Editing a nanobody against dynein light chain roadblock

The target was dynein light chain roadblock, from Eumetazoa: MATEVEDTIKRIQAHKGVMGVIIVNHEGIPIKSSLDNATSVLYSGLIGQLTEKARNVVREMDSTNELTFLRVRSRRHEILIAPDREFILIVIQNTSD

The starting nanobody, numbered sequentially like the target, was: ELQLVESGGGLVQAGGSLTVSCAASGDTFNILGMGWSRQAPGKERELVAEIVGGILINYADTVKGRFTISRDNAKNTLYLQMNSLKPEDTAMYYCAALKYEEPDNFYKHWGQGTQVTVSG

Folding the sequences together gives this model.
Amino acid sequence: MATEVEDTIKRIQAHKGVMGVIIVNHEGIPIKSSLDNATSVLYSGLIGQLTEKARNVVREMDSTNELTFLRVRSRRHEILIAPDREFILIVIQNTSD
Amino acid sequence: ELQLVESGGGLVQAGGSLTVSCAASGDTFNILGMGWSRQAPGKERELVAEIVGGILINYADTVKGRFTISRDNAKNTLYLQMNSLKPEDTAMYYCAALKYEEPDNFYKHWGQGTQVTVSG
């Protein structure tokens, strides 16, 4: 049962297969994370660079458009990336397929 | 300042359907999550549905399969479609929002609520 007393990051982490949740600011700094500091910094940096390239592709194809969601699926993991202006929500989960 | 205004509540017979809406205005940037909570007389407030990051949706077990949350980003409006309503769904329904920069991860921004009454 979802309740208001559980914080939002914990509710995301409780989804089946979720391994980690990171929120990154516009400077690429993790401001909230369910992972240890070293992992959070590493993943934030890597995913931040990837996301910026994806934003550029979207803008080059249509300068009035914006990237709203990026999913990277690999054999073992999916990375869900939801950029929203000055923040990026990152969810790392097991590939359930 | 972020403002949330609910509408669409009313009286409906058991088994019926109703959609409530939440219009967001003011400082609508940097929203991590939006959702619907409800409070029946004598009960604790219960989170019934939420959208986090625009991509992750959670439902309370008591409404799963019957309620659908959605958001229209162009209108800054959050919706809750309620089907197969039961008398137990009678409650004041509140729209809530959480911004990315809040120091904790609990909903901080709340509307005044809209009453849903299921007779039956």

Every structure and change in binding here was predicted by computation, not observed.

Step 1. V52I+Y100L: a far worse binder, by prediction. The binder's Ile52 kept valine's contacts with target Thr8 and Ile12. Its Leu100 still reached target Phe87 and Lys32, but lost tyrosine's packing against Ile23 and Leu89. Neither edit could be blamed alone, and the starting design remained the running best.

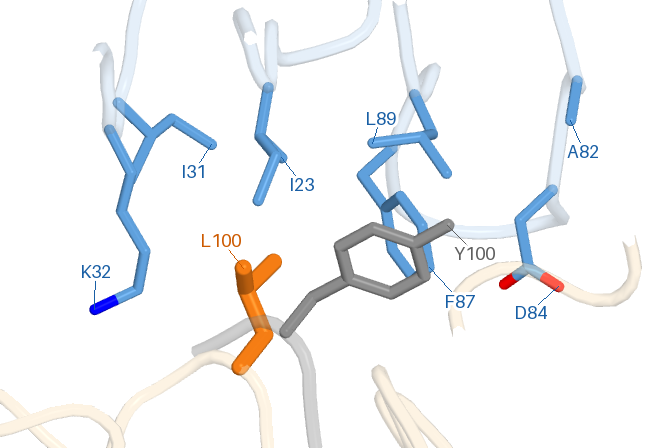
Y100L near target Ile23, Lys32, Phe87 and Leu89, with the old side chain gray, the new one orange and target residues blue. Here and below, any dashes link polar atoms that lie close in one sampled model; a bond that most other predictions lack is treated as absent in the text.

Step 2. The F29W+N105P variant was expected to bind far less tightly than the running best. Binder Phe29 had rested on target Arg85, and binder Asn105 had hydrogen-bonded to target Thr8 and Lys32. Proline restricts the backbone and lacks an amide hydrogen, which may have mattered, but the variant could not be placed reliably on the target.

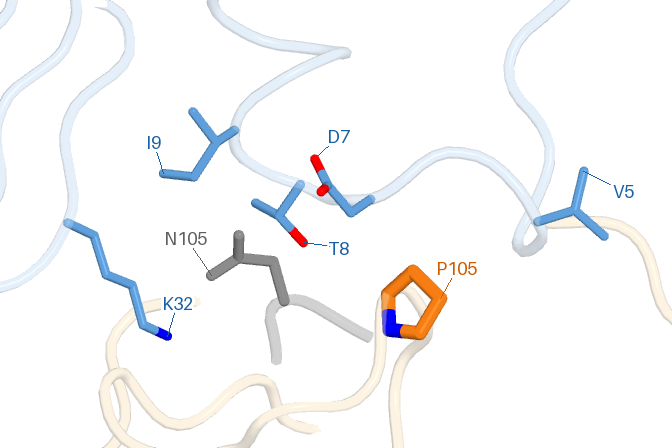
N105P laid onto the earlier design's pose, near target Asp7, Thr8 and Lys32.

Step 3. With G53A on the binder, predicted affinity fell sharply. Glycine had only grazed target Ala82 and Leu89. Alanine pressed against Leu89, while contacts elsewhere with target Thr3, Thr8 and Lys32 were lost. Perhaps this spot in CDR2 had no room for a side chain, or needed glycine's backbone freedom.

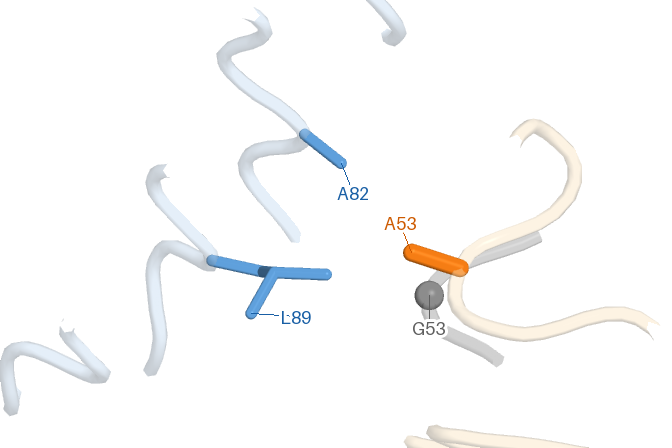
G53A beside target Ala82 and Leu89.

Step 4. V52I: essentially no change in predicted binding. Isoleucine met the same target helix residues as valine, Thr8 and Ile12, so its extra carbon found no new partner and valine stayed. This edit alone did not reproduce the loss in step 1.

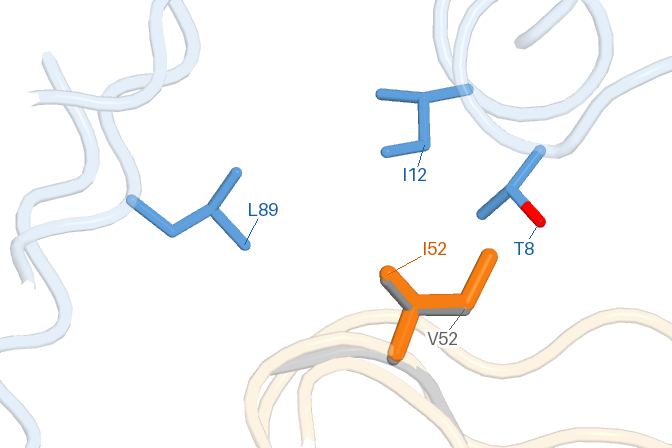
V52I beside target Thr8, Ile12 and Leu89.

Step 5. The N105D variant was predicted to bind less tightly than the running best. Aspartate kept asparagine's backbone hydrogen bonds to target Thr8 and formed a salt bridge with Lys32, but brought a negative charge close to target Asp7. That repulsion, along with hydrogen bonds lost elsewhere, plausibly outweighed the bridge.

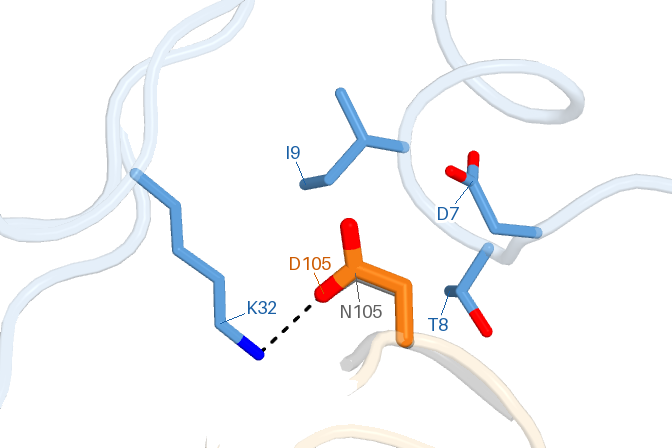
N105D among target Asp7, Thr8, Ile9 and Lys32.

Step 6. With I57E on the binder, computed affinity roughly matched the running best. Both residues merely brushed target His15, so the new charge apparently had little to act on. The edit was dropped.

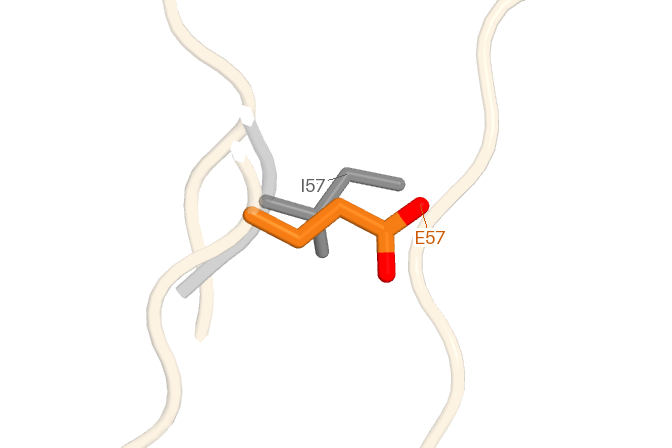
I57E, with no target residue close enough to draw.

Step 7. G53S+N105E: a much worse binder in the model. Serine pressed on target Leu89, as alanine had. Glutamate, like aspartate, bridged to target Lys32 while sitting near Asp7, and framework contacts with target Thr3 and Glu4 disappeared. Crowding and repulsion could both have contributed.

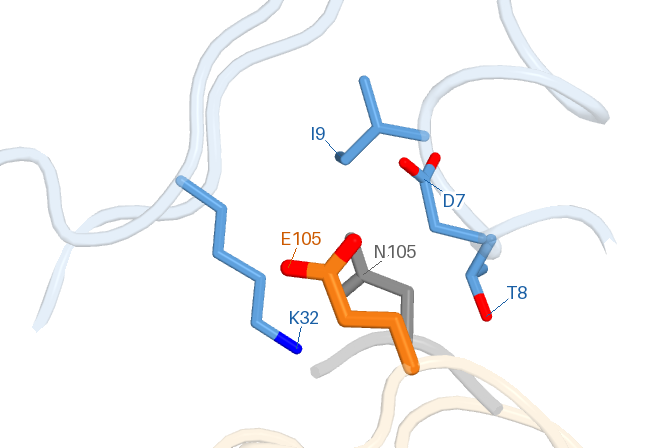
N105E among target Asp7, Thr8, Ile9 and Lys32.

Step 8. The F106Y variant was expected to bind about as well as the running best. Either ring lay against target Val5, Glu6 and Asp7, and the added hydroxyl found no hydrogen-bond partner. Binder Ser37 lost its hydrogen bond to target Glu4, at no evident cost. Phenylalanine stayed.

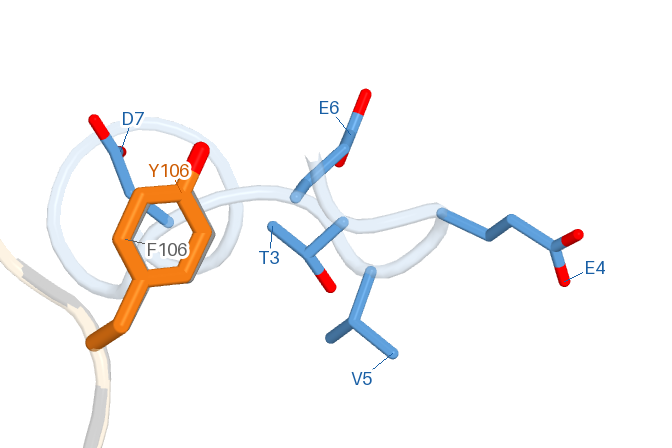
F106Y beside target Val5, Glu6 and Asp7.

Step 9. With Y100L+N105V on the binder, modelled affinity dropped far below the running best. The pair removed a ring that had lain on target Ile23, Phe87 and Leu89, and an amide that had bonded to target Lys32. No dependable pose emerged, so new contacts could not explain the loss.

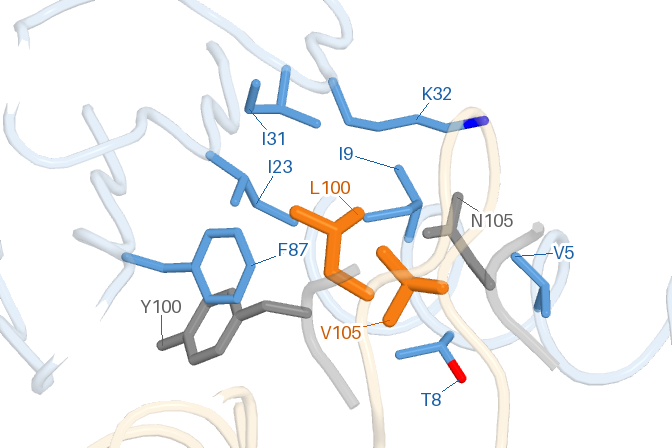
Y100L+N105V near target Thr8, Ile23, Lys32 and Phe87.

Step 10. L56M: a better binder, as computed. Leucine had contacted target Ile12, whereas methionine also reached His15 and Val91, and the neighbouring binder Ile55 gained packing on target Leu89. A longer, unbranched and still hydrophobic side chain probably fitted better between the target's helix and strand. This became the running best.

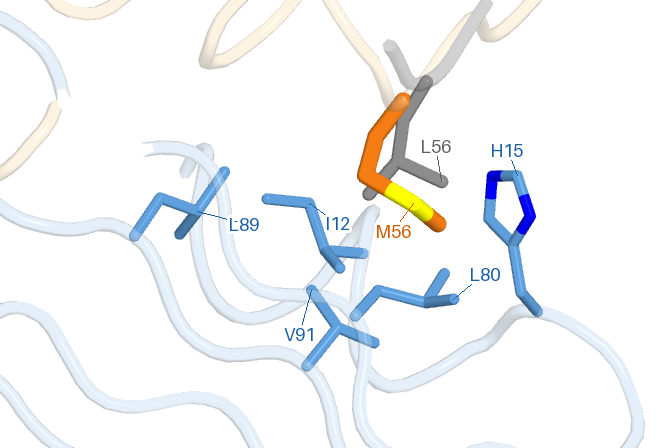
L56M among target Ile12, His15, Leu89 and Val91.

Step 11. The Y100L variant, now built on L56M, was predicted to bind more tightly than the running best. Tyrosine had contacted target Ile23, Lys32, Asp84 and Phe87; leucine settled against Glu86 and Phe87, and the pose shifted. Binder Asn30 gained hydrogen bonds to target Asp84, Arg85 and Glu86, which may have repaid packing lost on Thr3, Glu4 and Ala82. The edit was kept. Its contrast with steps 1 and 9 suggested that its effect depended on the accompanying residues.

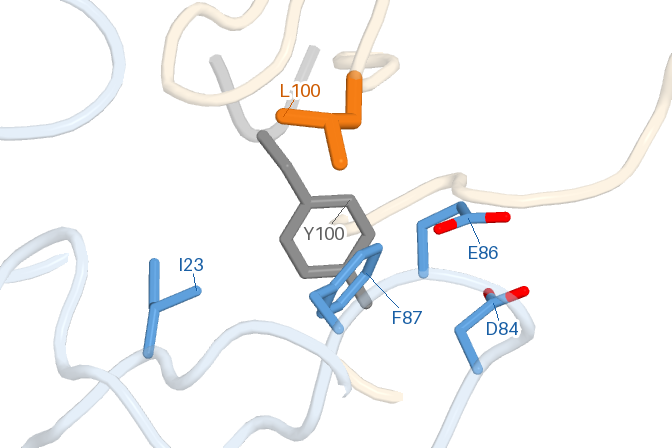
Y100L near target Ile23, Asp84, Glu86 and Phe87.

Step 12. With G53S on the binder, predicted affinity decreased steeply from the running best. Glycine had skimmed target Ala82 and Leu89, and serine only skimmed Phe69 and Leu89, so the contacts did not explain the loss. Taken with G53A, it suggested a need for glycine's backbone geometry more than simple crowding.

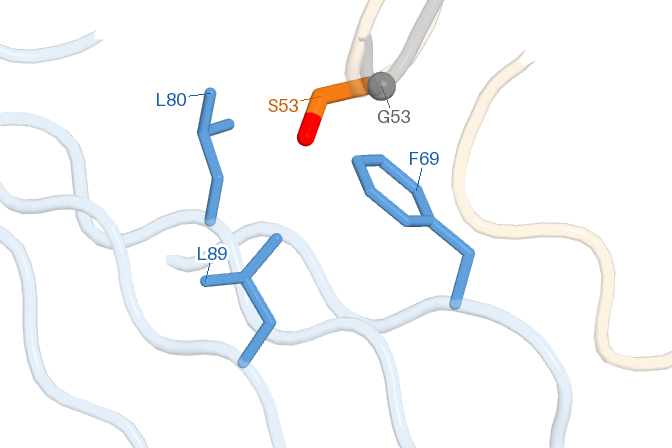
G53S, with the old binder laid onto the new pose, near target Phe69, Leu80 and Leu89.

Step 13. P103S+Y107I: a better predicted binder. Proline had lightly touched target Ile31, tyrosine had made no lasting contact, and neither replacement held onto the target. However, binder Asp104 gained packing and a hydrogen bond with target Asn25, while binder Asn30 lost its bond to target Arg85. The benefit was probably indirect, through a reshaped CDR3, and could not be assigned to either edit. Both were carried forward.

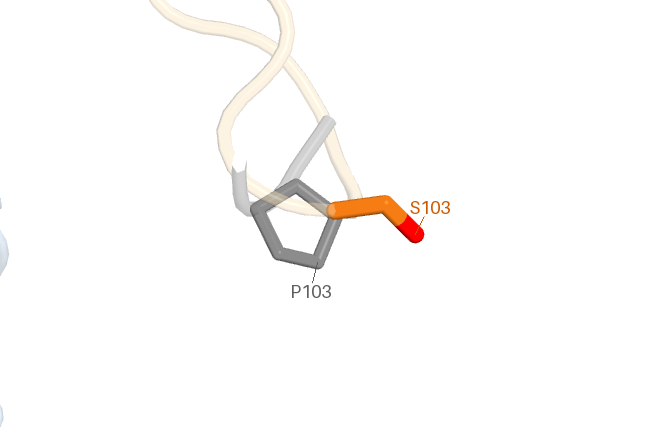
P103S, with no target residue near enough to show.

Step 14. The I57T variant was expected to bind about as tightly as the running best. Both residues hydrogen-bonded to target His15 through their backbone, which likely made the side chain unimportant. Isoleucine stayed.

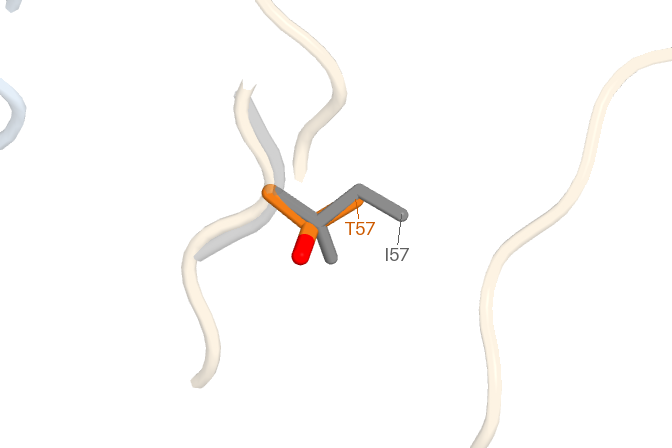
I57T, with no target residue within drawing range.

Step 15. With L32Y on the binder, computed affinity decreased. Leucine had nestled against target Ile23, Phe87 and Leu89. Tyrosine reached target Val5 and hydrogen-bonded to Thr8, but gave up Leu89, and binder Leu98 and Phe106 lost packing on target Val5 and Ile23, respectively. The larger, more polar ring may have displaced its neighbours from this hydrophobic patch.

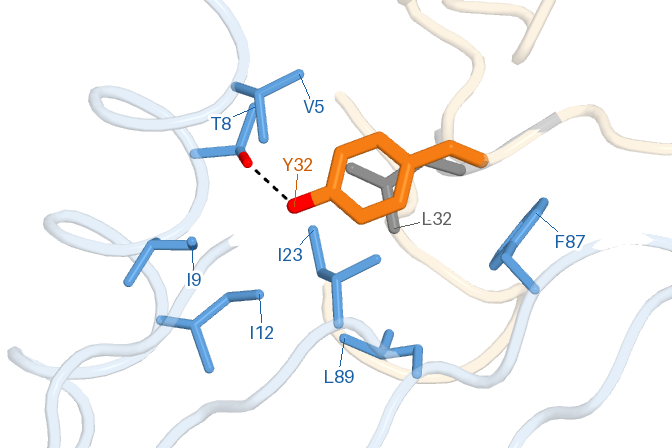
L32Y among target Val5, Thr8, Ile23, Phe87 and Leu89.

Step 16. I57L+N58H: no appreciable change in predicted binding. Leucine preserved the backbone bond to target His15, while histidine exchanged asparagine's hydrogen bond to His15 for packing on target Arg11. The trade seemed about even, and neither edit was kept.

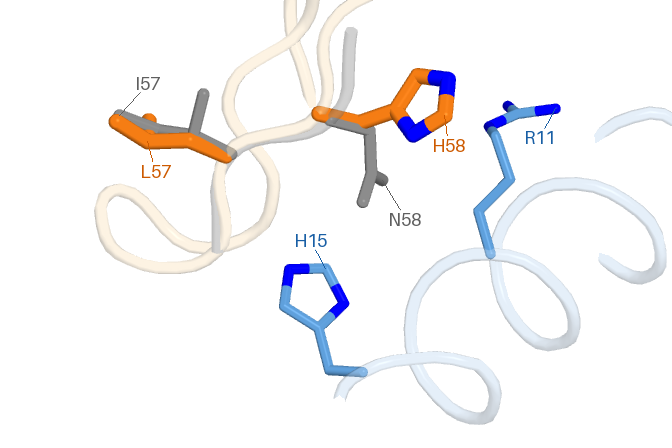
I57L+N58H beside target Arg11 and His15.

The overall best carried L56M+Y100L+P103S+Y107I and was predicted, with a confident interface, to bind far better than the start: ELQLVESGGGLVQAGGSLTVSCAASGDTFNILGMGWSRQAPGKERELVAEIVGGIMINYADTVKGRFTISRDNAKNTLYLQMNSLKPEDTAMYYCAALKLEESDNFIKHWGQGTQVTVSG

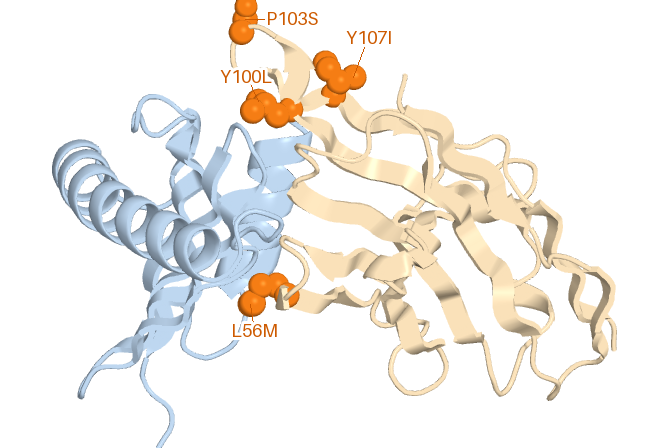
The final complex, with the target pale blue, the binder pale orange and side chains that differ from the start as orange spheres.

So what did this target want? The predictions favored hydrophobic cover for its helix and strands: binder Leu32 and Phe106 on target Ile23 and Phe87, binder Ile55 on target Phe69 and Leu80, and valine or isoleucine at binder position 52, with a flexible methionine at 56, on target Ile12. Leucine at binder position 100 was favored over tyrosine once Met56 was present, though it fared badly in earlier pairings.

Around that core, the favored design held polar contacts from binder Asn30 to target Asp84 and Glu86, from Asn58 to target His15, and from Asp104 to target Asn25, the last appearing with P103S+Y107I. Binder Glu50 and Lys108 formed salt bridges with target Arg11 and Glu4, respectively, though neither was tested by an edit. Binder position 57 tolerated varied side chains. The predictions argued against replacing binder Gly53, putting a bulky tyrosine at 32 and, at least in the starting pose, placing a negative charge at 105 beside target Asp7.